The target is a phosphohistidine phosphatase from Planctomycetota.

Target sequence: MTDEPEQDESRPDRPKRLLLMRHAKSDWGDAGLTDHQRPLNKRGRRDAPAMGQWLVENDCCPTRILCSSAVRTRETFDRLQPQLEAKPDVFYSDLLYGATAETLARVVRREGDNATSLMVIAHNPGISELVSCLAGEYIGMSTAAIAVFESPVDSWDDFKFDKHCVPMKMIQFMRPKELSV

Starting binder sequence: QLFKFKNNREFISFLFELYSKYKGLSLEDIEKKVRAYEKKYGVKIDMKDFLKIFKEFVKEFDKDNR

Backbone model:
């Protein structure tokens, strides 16, 4: 009873997860950099791996990450990723840089692939708008915050964002401030 | 005041949309957009209360750039 068909049958019934993360705290100290080039500051470099550890401890690790092309989002991923039990598949997109909630949702549909646990690393205000609309209440995303939603869709192609639509169940929420006193 | 708007998705979306554009808008432009919202959803919004809420919303999100 080691045939692949039994494994295939058990997997299609698992709910998919959507993880929405705002990048960790960034640095403003170098006037020679564009906003796109702005890196993490010391706190952000500490907080990103701490949030990665939280994902492992709470069994919320992503299998695929859609990451904005900005330096601060890439660095958030670079520091979060080594903490995870397995290396997620990563897709970088310029469209996620400064994206609206609608654009974030469009990238989820197009690039979410078959991921059972999909994370987006992006920016305010769009990431807060998407989280708020999916949660059905206002949620302002602080730096490095992660909201975890259970998705009813079988394919990310079917993921829909409508600011009047049915909320998704938020099963976890965390930010660095709440990890420690 | 913030309580009655916190769980209203149309109003939340309106706040985010206005925030994305506000630096290019005069106060008159903002008031016009609020009046259009009132007409679209059949509601009344006290402009003084709205501007206080929006100022707090802007403060919340502008601290990202600091």
């Amino acid at each position: 009873m080691t045939d692949e068909p039994e494994q295939d049958e058990s997997r299609p019934d698992r709910p998919k997860r959507l993880l929405l993360m705002r990048h960790a705290k960034s640095d403003w100290g170098d006037a020679g950099l564009t906003d796109h080039q702005r890196p993490l500051n010391k706190r952000g470099r500490r907080d990103a791996p701490a949030m990665g550890q939280w994902l492992v401890e709470n069994d919320c690790c992503p299998t695929r990450i859609l990451c904005s092309s900005a330096v601060r989002t890439r660095e958030t991923f670079d520091r979060l990723q080594p903490q995870l039990e397995a290396k997620p598949d990563v897709f970088y997109s310029d469209l996620l840089y400064g994206a609206t909630a609608e654009t974030l949702a469009r990238v989820v549909r197009r690039e979410g692939d078959n991921a059972t646990s999909l994370m987006v690393i992006a920016h305010n205000p769009g990431i807060s708008e998407l989280v708020s609309c999916l949660a059905g209440e206002y949620i302002g995303m602080s730096t490095a915050a992660i909201a975890v939603f259970e998705s009813p869709v079988d394919s990310w192609d079917d993921f829909k964002f409508d600011k009047h639509c049915v909320p998704m169940k938020m099963i976890q929420f965390m930010r660095p401030k709440e990890l420690s006193v | 005041q913030l309580f009655k708007f916190k769980n209203n998705r149309e109003f939340i979306s309106f706040l985010f949309e206005l925030y994305s554009k506000y630096k290019g808008l005069s106060l008159e432009d903002i008031e016009k957009k609020v009046r259009a919202y009132e007409k679209k959803y059949g509601v009344k919004i006290d402009m003084k209360d709205f501007l206080k809420i929006f100022k707090e919303f802007v403060k919340e999100f502008d601290k990202d750039n600091r």

All structures and binding outcomes here are computer predictions, not measurements.

The first variant, N65I, is expected to make little difference to binding. In the binder's C-terminal loop, N65 rests against target W28, whereas isoleucine only grazes W28 and N124. The added hydrophobic surface apparently finds little to cover, and the starting design is retained.

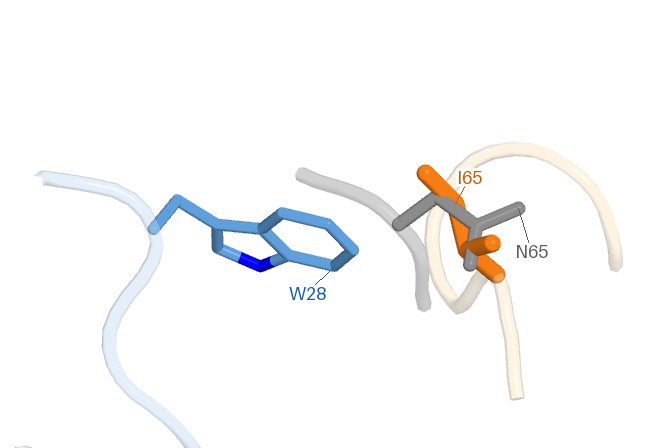
N65I beside target W28, with the old side chain in gray, the new one in orange and target residues in blue. These views use one predicted model apiece and draw its polar contacts as dashes; the discussion ignores those that don't recur across predictions.

F61M, in the binder's third helix, gives a better predicted binder. Phenylalanine lies against target N124, S128 and Y138; methionine keeps S128 and Y138 but exchanges N124 for P125. Binder K63 also gains a backbone hydrogen bond to target R22. A flexible, nonpolar chain may fit this surface more easily than a rigid ring. This variant becomes the best design so far.

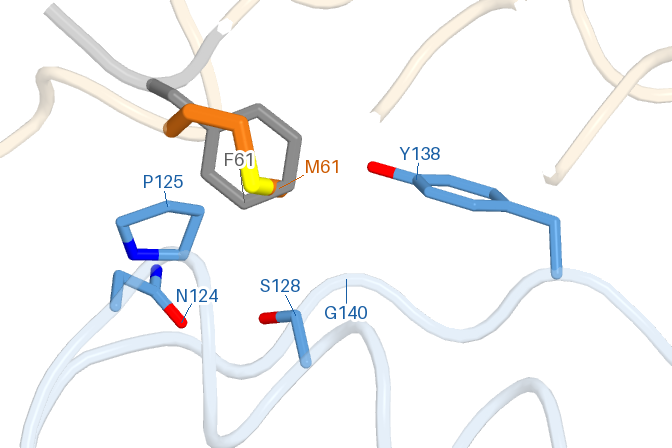
F61M among target N124, P125, S128, Y138 and G140.

D64W is expected to hurt greatly. In the terminal loop, D64 hydrogen-bonds to target S26 and W28 and lies against T143. With tryptophan, no reliable binding arrangement emerges, perhaps because a bulky ring cannot replace a small carboxylate in this polar setting. The aspartate stays.

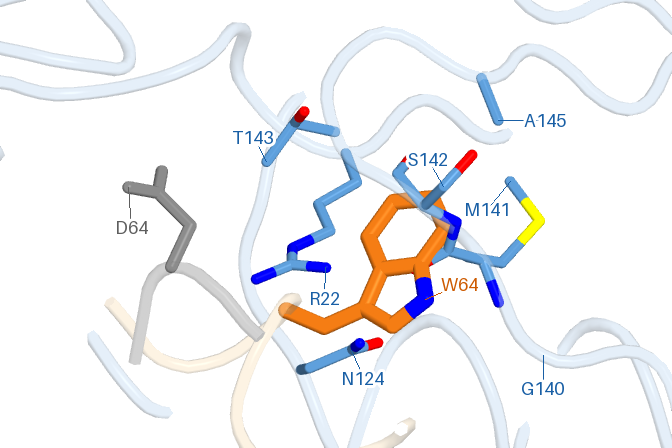
D64W overlaid on the earlier design's pose, near target R22, N124, S142 and T143.

K6Q+N7V+E60Q is a much poorer predicted binder and is discarded. In the best design so far, K6 in the N-terminal loop pairs its backbone with that of target Y138, and N7 brushes target G136 and E137. From the third helix, E60 both hydrogen-bonds to Y138 and lies against it. The variant cannot be placed with confidence, and the loss cannot be assigned to any one mutation.

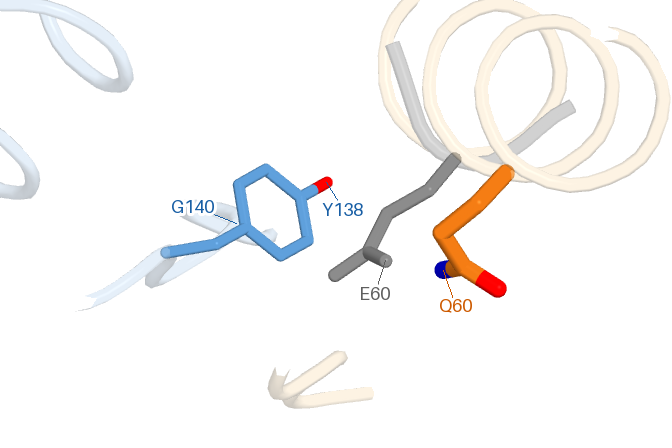
E60Q with target Y138 and G140.

I12L, in the first helix, is expected to hurt. Isoleucine touches target E137 and Y138, while leucine reaches only Y138, and a new salt bridge from binder K6 to E137 does not compensate. Since the side chains are isomers, the position of the branch probably matters to the fit. Isoleucine is kept.

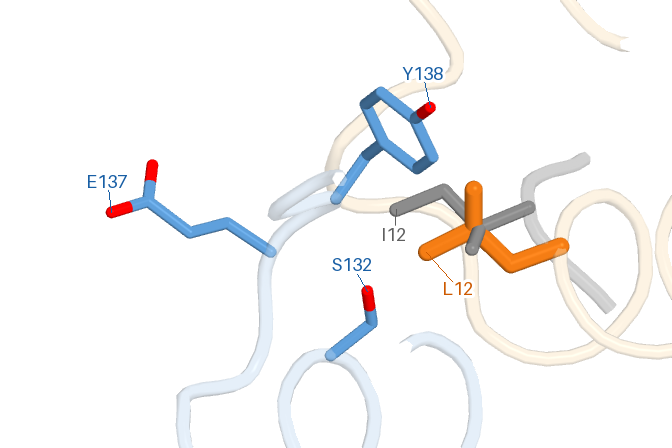
I12L against target S132, E137 and Y138.

With E60T, the design becomes a far poorer predicted binder. Threonine contacts target G140 but gives up the glutamate's hydrogen bond and packing with Y138. Binder K6 also loses its backbone pairing with Y138, although I12 gains contact with target S132. The shorter side chain seems to loosen the wider hold on Y138, and it is not adopted.

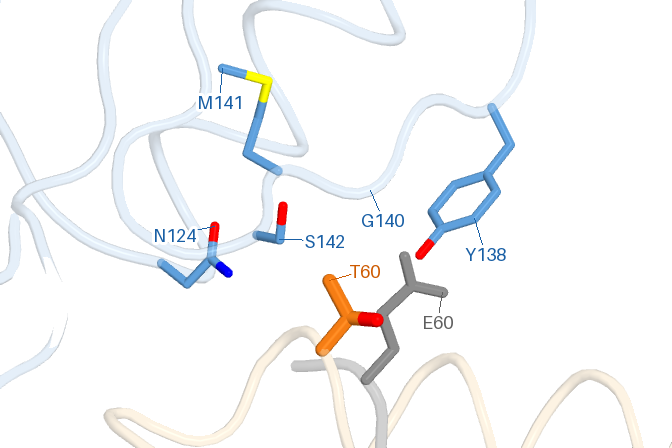
E60T near target N124, Y138 and G140.

D64R+N65K+R66L is expected to hurt severely. It rewrites the binder's tail, where D64 hydrogen-bonds to target S26 and W28, N65 makes only glancing contacts and R66 has no lasting partner. The modelled complex becomes too uncertain to interpret. Losing the aspartate is a plausible cause, given D64W, but its effect is not isolated here. None of these mutations is kept.

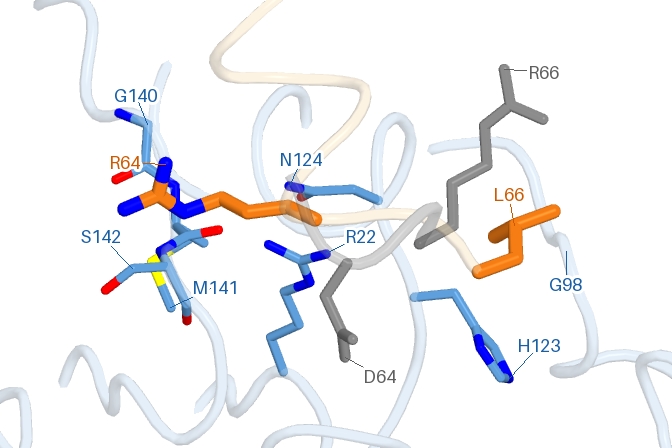
D64R and R66L overlaid on the earlier design's pose, near target R22, H123 and N124.

E60R likewise yields a much poorer predicted binder, with no dependable placement on the target. Arginine has the length that threonine lacks, but it reverses the charge and cannot accept a hydrogen bond as glutamate does. Reach alone therefore seems insufficient beside target Y138, and E60 remains.

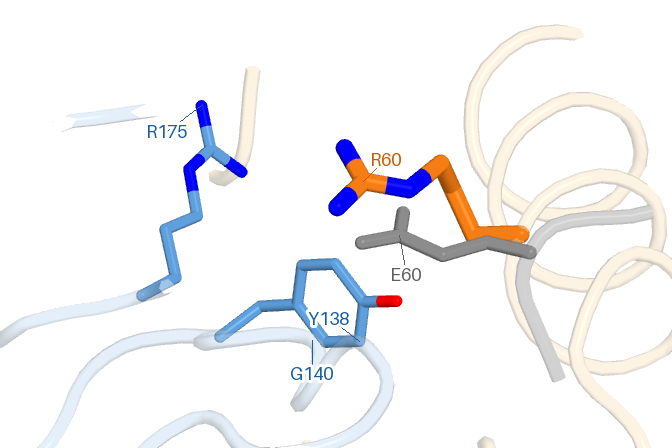
E60R with target Y138, G140 and R175.

N7K is expected to help greatly. Where asparagine only skims target G136 and E137, the longer lysine settles against E137. Binder I12 loses its own contact with E137, and at the far end of the chain D64 gains a backbone hydrogen bond to target R38. Lysine's length and positive charge could both suit the acidic E137, although no salt bridge appears and the contacts hardly explain so large a gain. The mutation joins F61M in the best design so far.

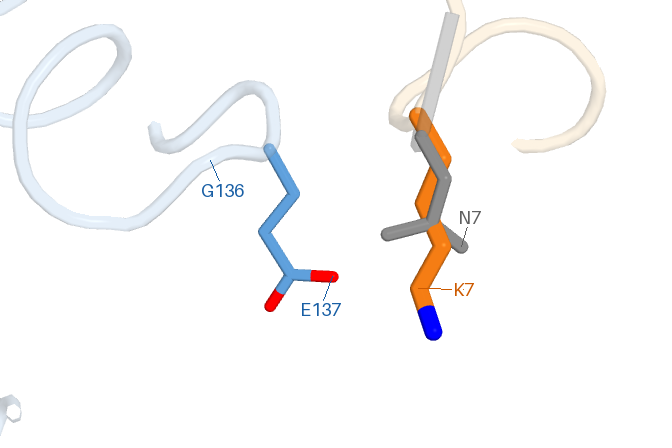
N7K beside target G136 and E137.

K40R+M61L+N65D makes a poorer predicted binder. Position 40, in the second helix, has no persistent target contact with either side chain. L61 forms backbone hydrogen bonds to target R22 and N124 but loses methionine's packing against P125, S128 and Y138. D65 trades the asparagine's hydrogen bonds with target D35 and R38 for a salt bridge to R22 and a backbone hydrogen bond to W28, while binder D64 lets go of target S26. The new polar contacts may not repay these losses, and the variant is set aside.

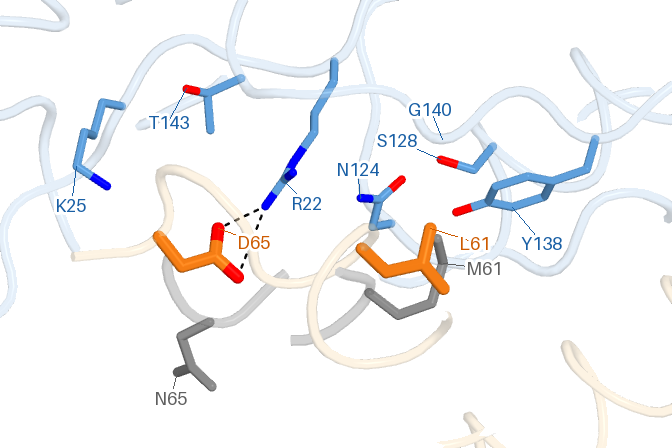
M61L and N65D among target R22, K25, N124, S128 and Y138.

The combination F3Q+S20Y+R66Q is expected to help. In the first helix, S20 has no stable partner, but tyrosine spreads over target T100, P125 and E129 and hydrogen-bonds to E129. Q3, in the N-terminal loop, only just reaches target Y138, which F3 does not steadily contact. Q66 keeps the arginine's backbone hydrogen bonds to target H23 and N124, adds one to R22 and gives up packing on P125. Elsewhere, binder E17 gains a salt bridge to target K163, and D64 leaves target S26. The tyrosine is an attractive explanation, though the mutations act together here. All three are carried forward.

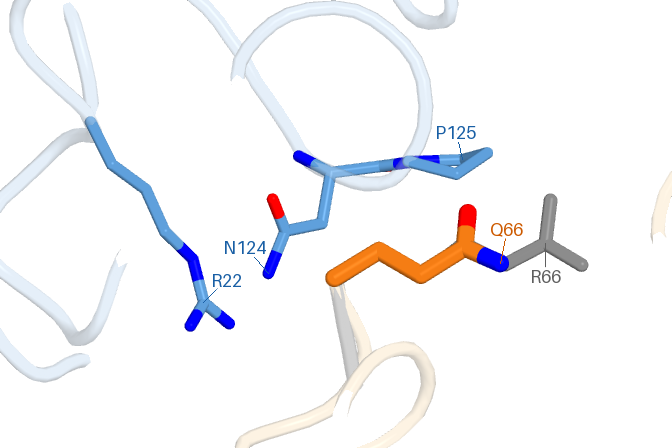
R66Q with target R22, N124 and P125.

K7E+F16V+F57L produces a far poorer predicted binder, whose position on the target is unresolved. F16, in the first helix, normally covers target P125, S128, E129 and Y138, and F57, in the third, leans on Y138. The variant shrinks both side chains and puts a negative charge near target E137. Any of these changes could contribute, and all are dropped.

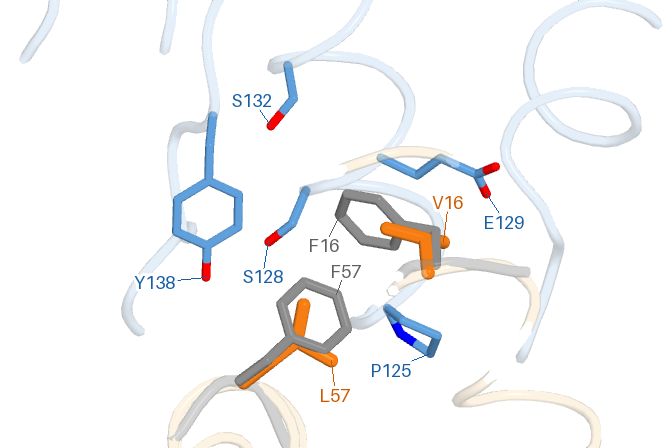
F16V and F57L overlaid on the earlier design's pose, facing target P125, S128, E129, S132 and Y138.

K7Y is expected to leave binding essentially unchanged. Tyrosine lies against target E137 much as lysine does, which suggests that a side chain large enough to reach E137 matters more than positive charge. The best design so far keeps its lysine.

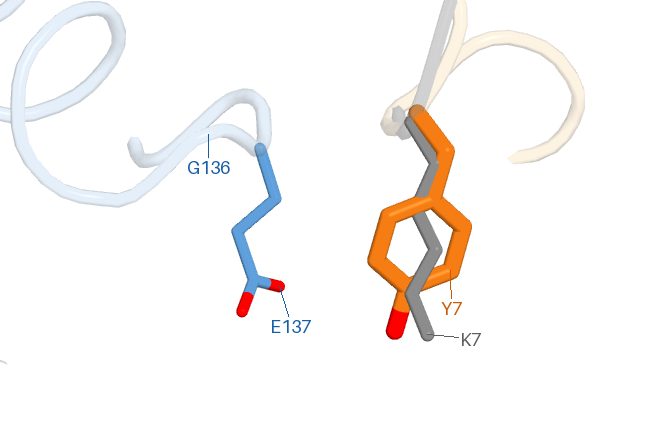
K7Y beside target G136 and E137.

Y20D+N65D+Q66R is expected to hurt. D20 retains only a faint contact with target P125 out of the tyrosine's broad footprint. D65 leaves target R38 and forms salt bridges to R22 and R72, with hydrogen bonds to H23 and N124, while R66 loses the glutamine's backbone bonds and merely brushes target W28. Binder R9 also loses its hydrogen bond to the backbone of target K163. The new charge pairs appear not to offset these losses, and the variant is rejected.

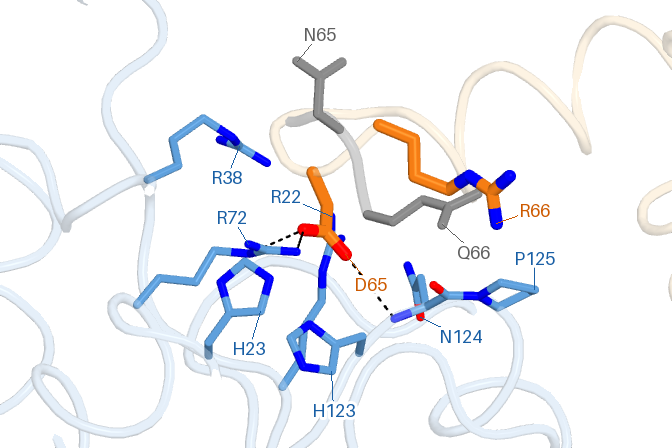
N65D and Q66R among target R22, H23, R38, R72 and N124.

F16Y+F57Y+Q66V is a much poorer predicted binder, for which no convincing complex is obtained. It adds hydroxyl groups to both phenylalanines that meet target Y138 and puts a branched side chain where Q66 binds target R22, H23 and N124. The hydroxyls may be hard to accommodate in a closely packed interface, but the valine could also be responsible. These mutations are not retained.

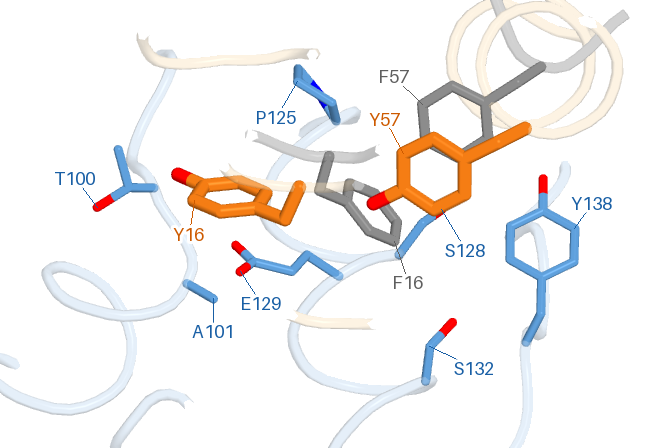
F16Y and F57Y facing target P125, S128, E129 and Y138.

On its own, Y20E is expected to hurt. Glutamate scarcely reaches target P125, loses the tyrosine's contacts with T100 and E129, and brings a like charge near E129. The binder's tail also shifts, with D64 losing its salt bridge to target K25 and N65 its backbone bond to target R38. Together with the D20 variant, this suggests that the site prefers an aromatic ring to an acid, so Y20 stays.

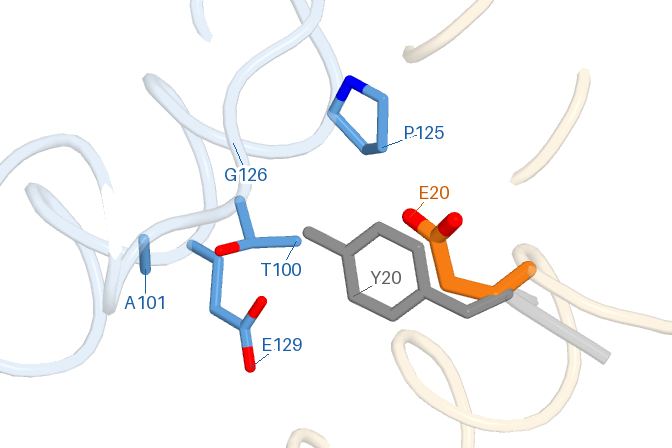
Y20E near target T100, P125 and E129.

E60V gives a poorer predicted binder. Valine touches target G140 and makes a backbone hydrogen bond to N124, but, like threonine, it abandons Y138. Other contacts rearrange: binder K6 gains a salt bridge to target E137, while Y20 loses its packing on target E129 and D64 its salt bridge to target K25. Glutamate again seems the better partner for Y138 and is kept.

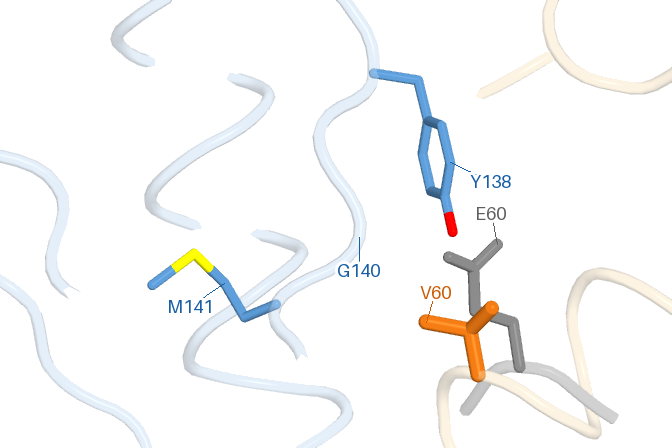
E60V with target Y138, G140 and M141.

The best design overall carries F3Q+N7K+S20Y+F61M+R66Q. It is a far better predicted binder than the starting design, and its interface is modelled with confidence.

Final binder sequence: QLQKFKKNREFISFLFELYYKYKGLSLEDIEKKVRAYEKKYGVKIDMKDFLKIFKEFVKEMDKDNQ

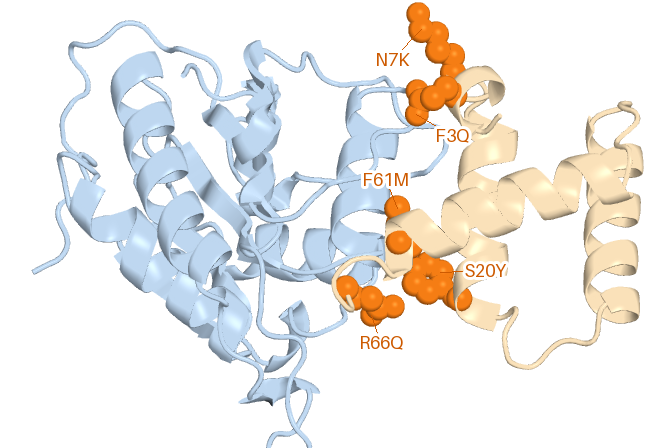
The final complex, with the target in pale blue, the binder in pale orange and the side chains that differ from the start as orange spheres.

The predictions favor a binder that surrounds target Y138 and covers the neighboring surface at P125, S128 and E129. Binder I12, F16, F57 and M61 supply the nonpolar packing, with isoleucine preferred to leucine at 12 and methionine to phenylalanine at 61. The two phenylalanines are best left in place, although they are only ever changed in combination. Target Y138 also calls for polar partners: the backbone of binder K6 and a glutamate at 60, where every replacement tried lowers predicted binding.

Around this center, the predictions favor a large side chain at binder position 7, either lysine or tyrosine, against target E137, and a tyrosine at 20 across target T100, P125 and E129. Binder R9 and E17 add polar contacts around target K163. The tail binds near target R22, H23, K25, R38 and N124, largely through its backbone, and appears to need an aspartate at 64, while 65 tolerates isoleucine. The changes to avoid are short or positive side chains at 60, bulk at 64, acids at 20, and new salt bridges gained at the expense of established packing.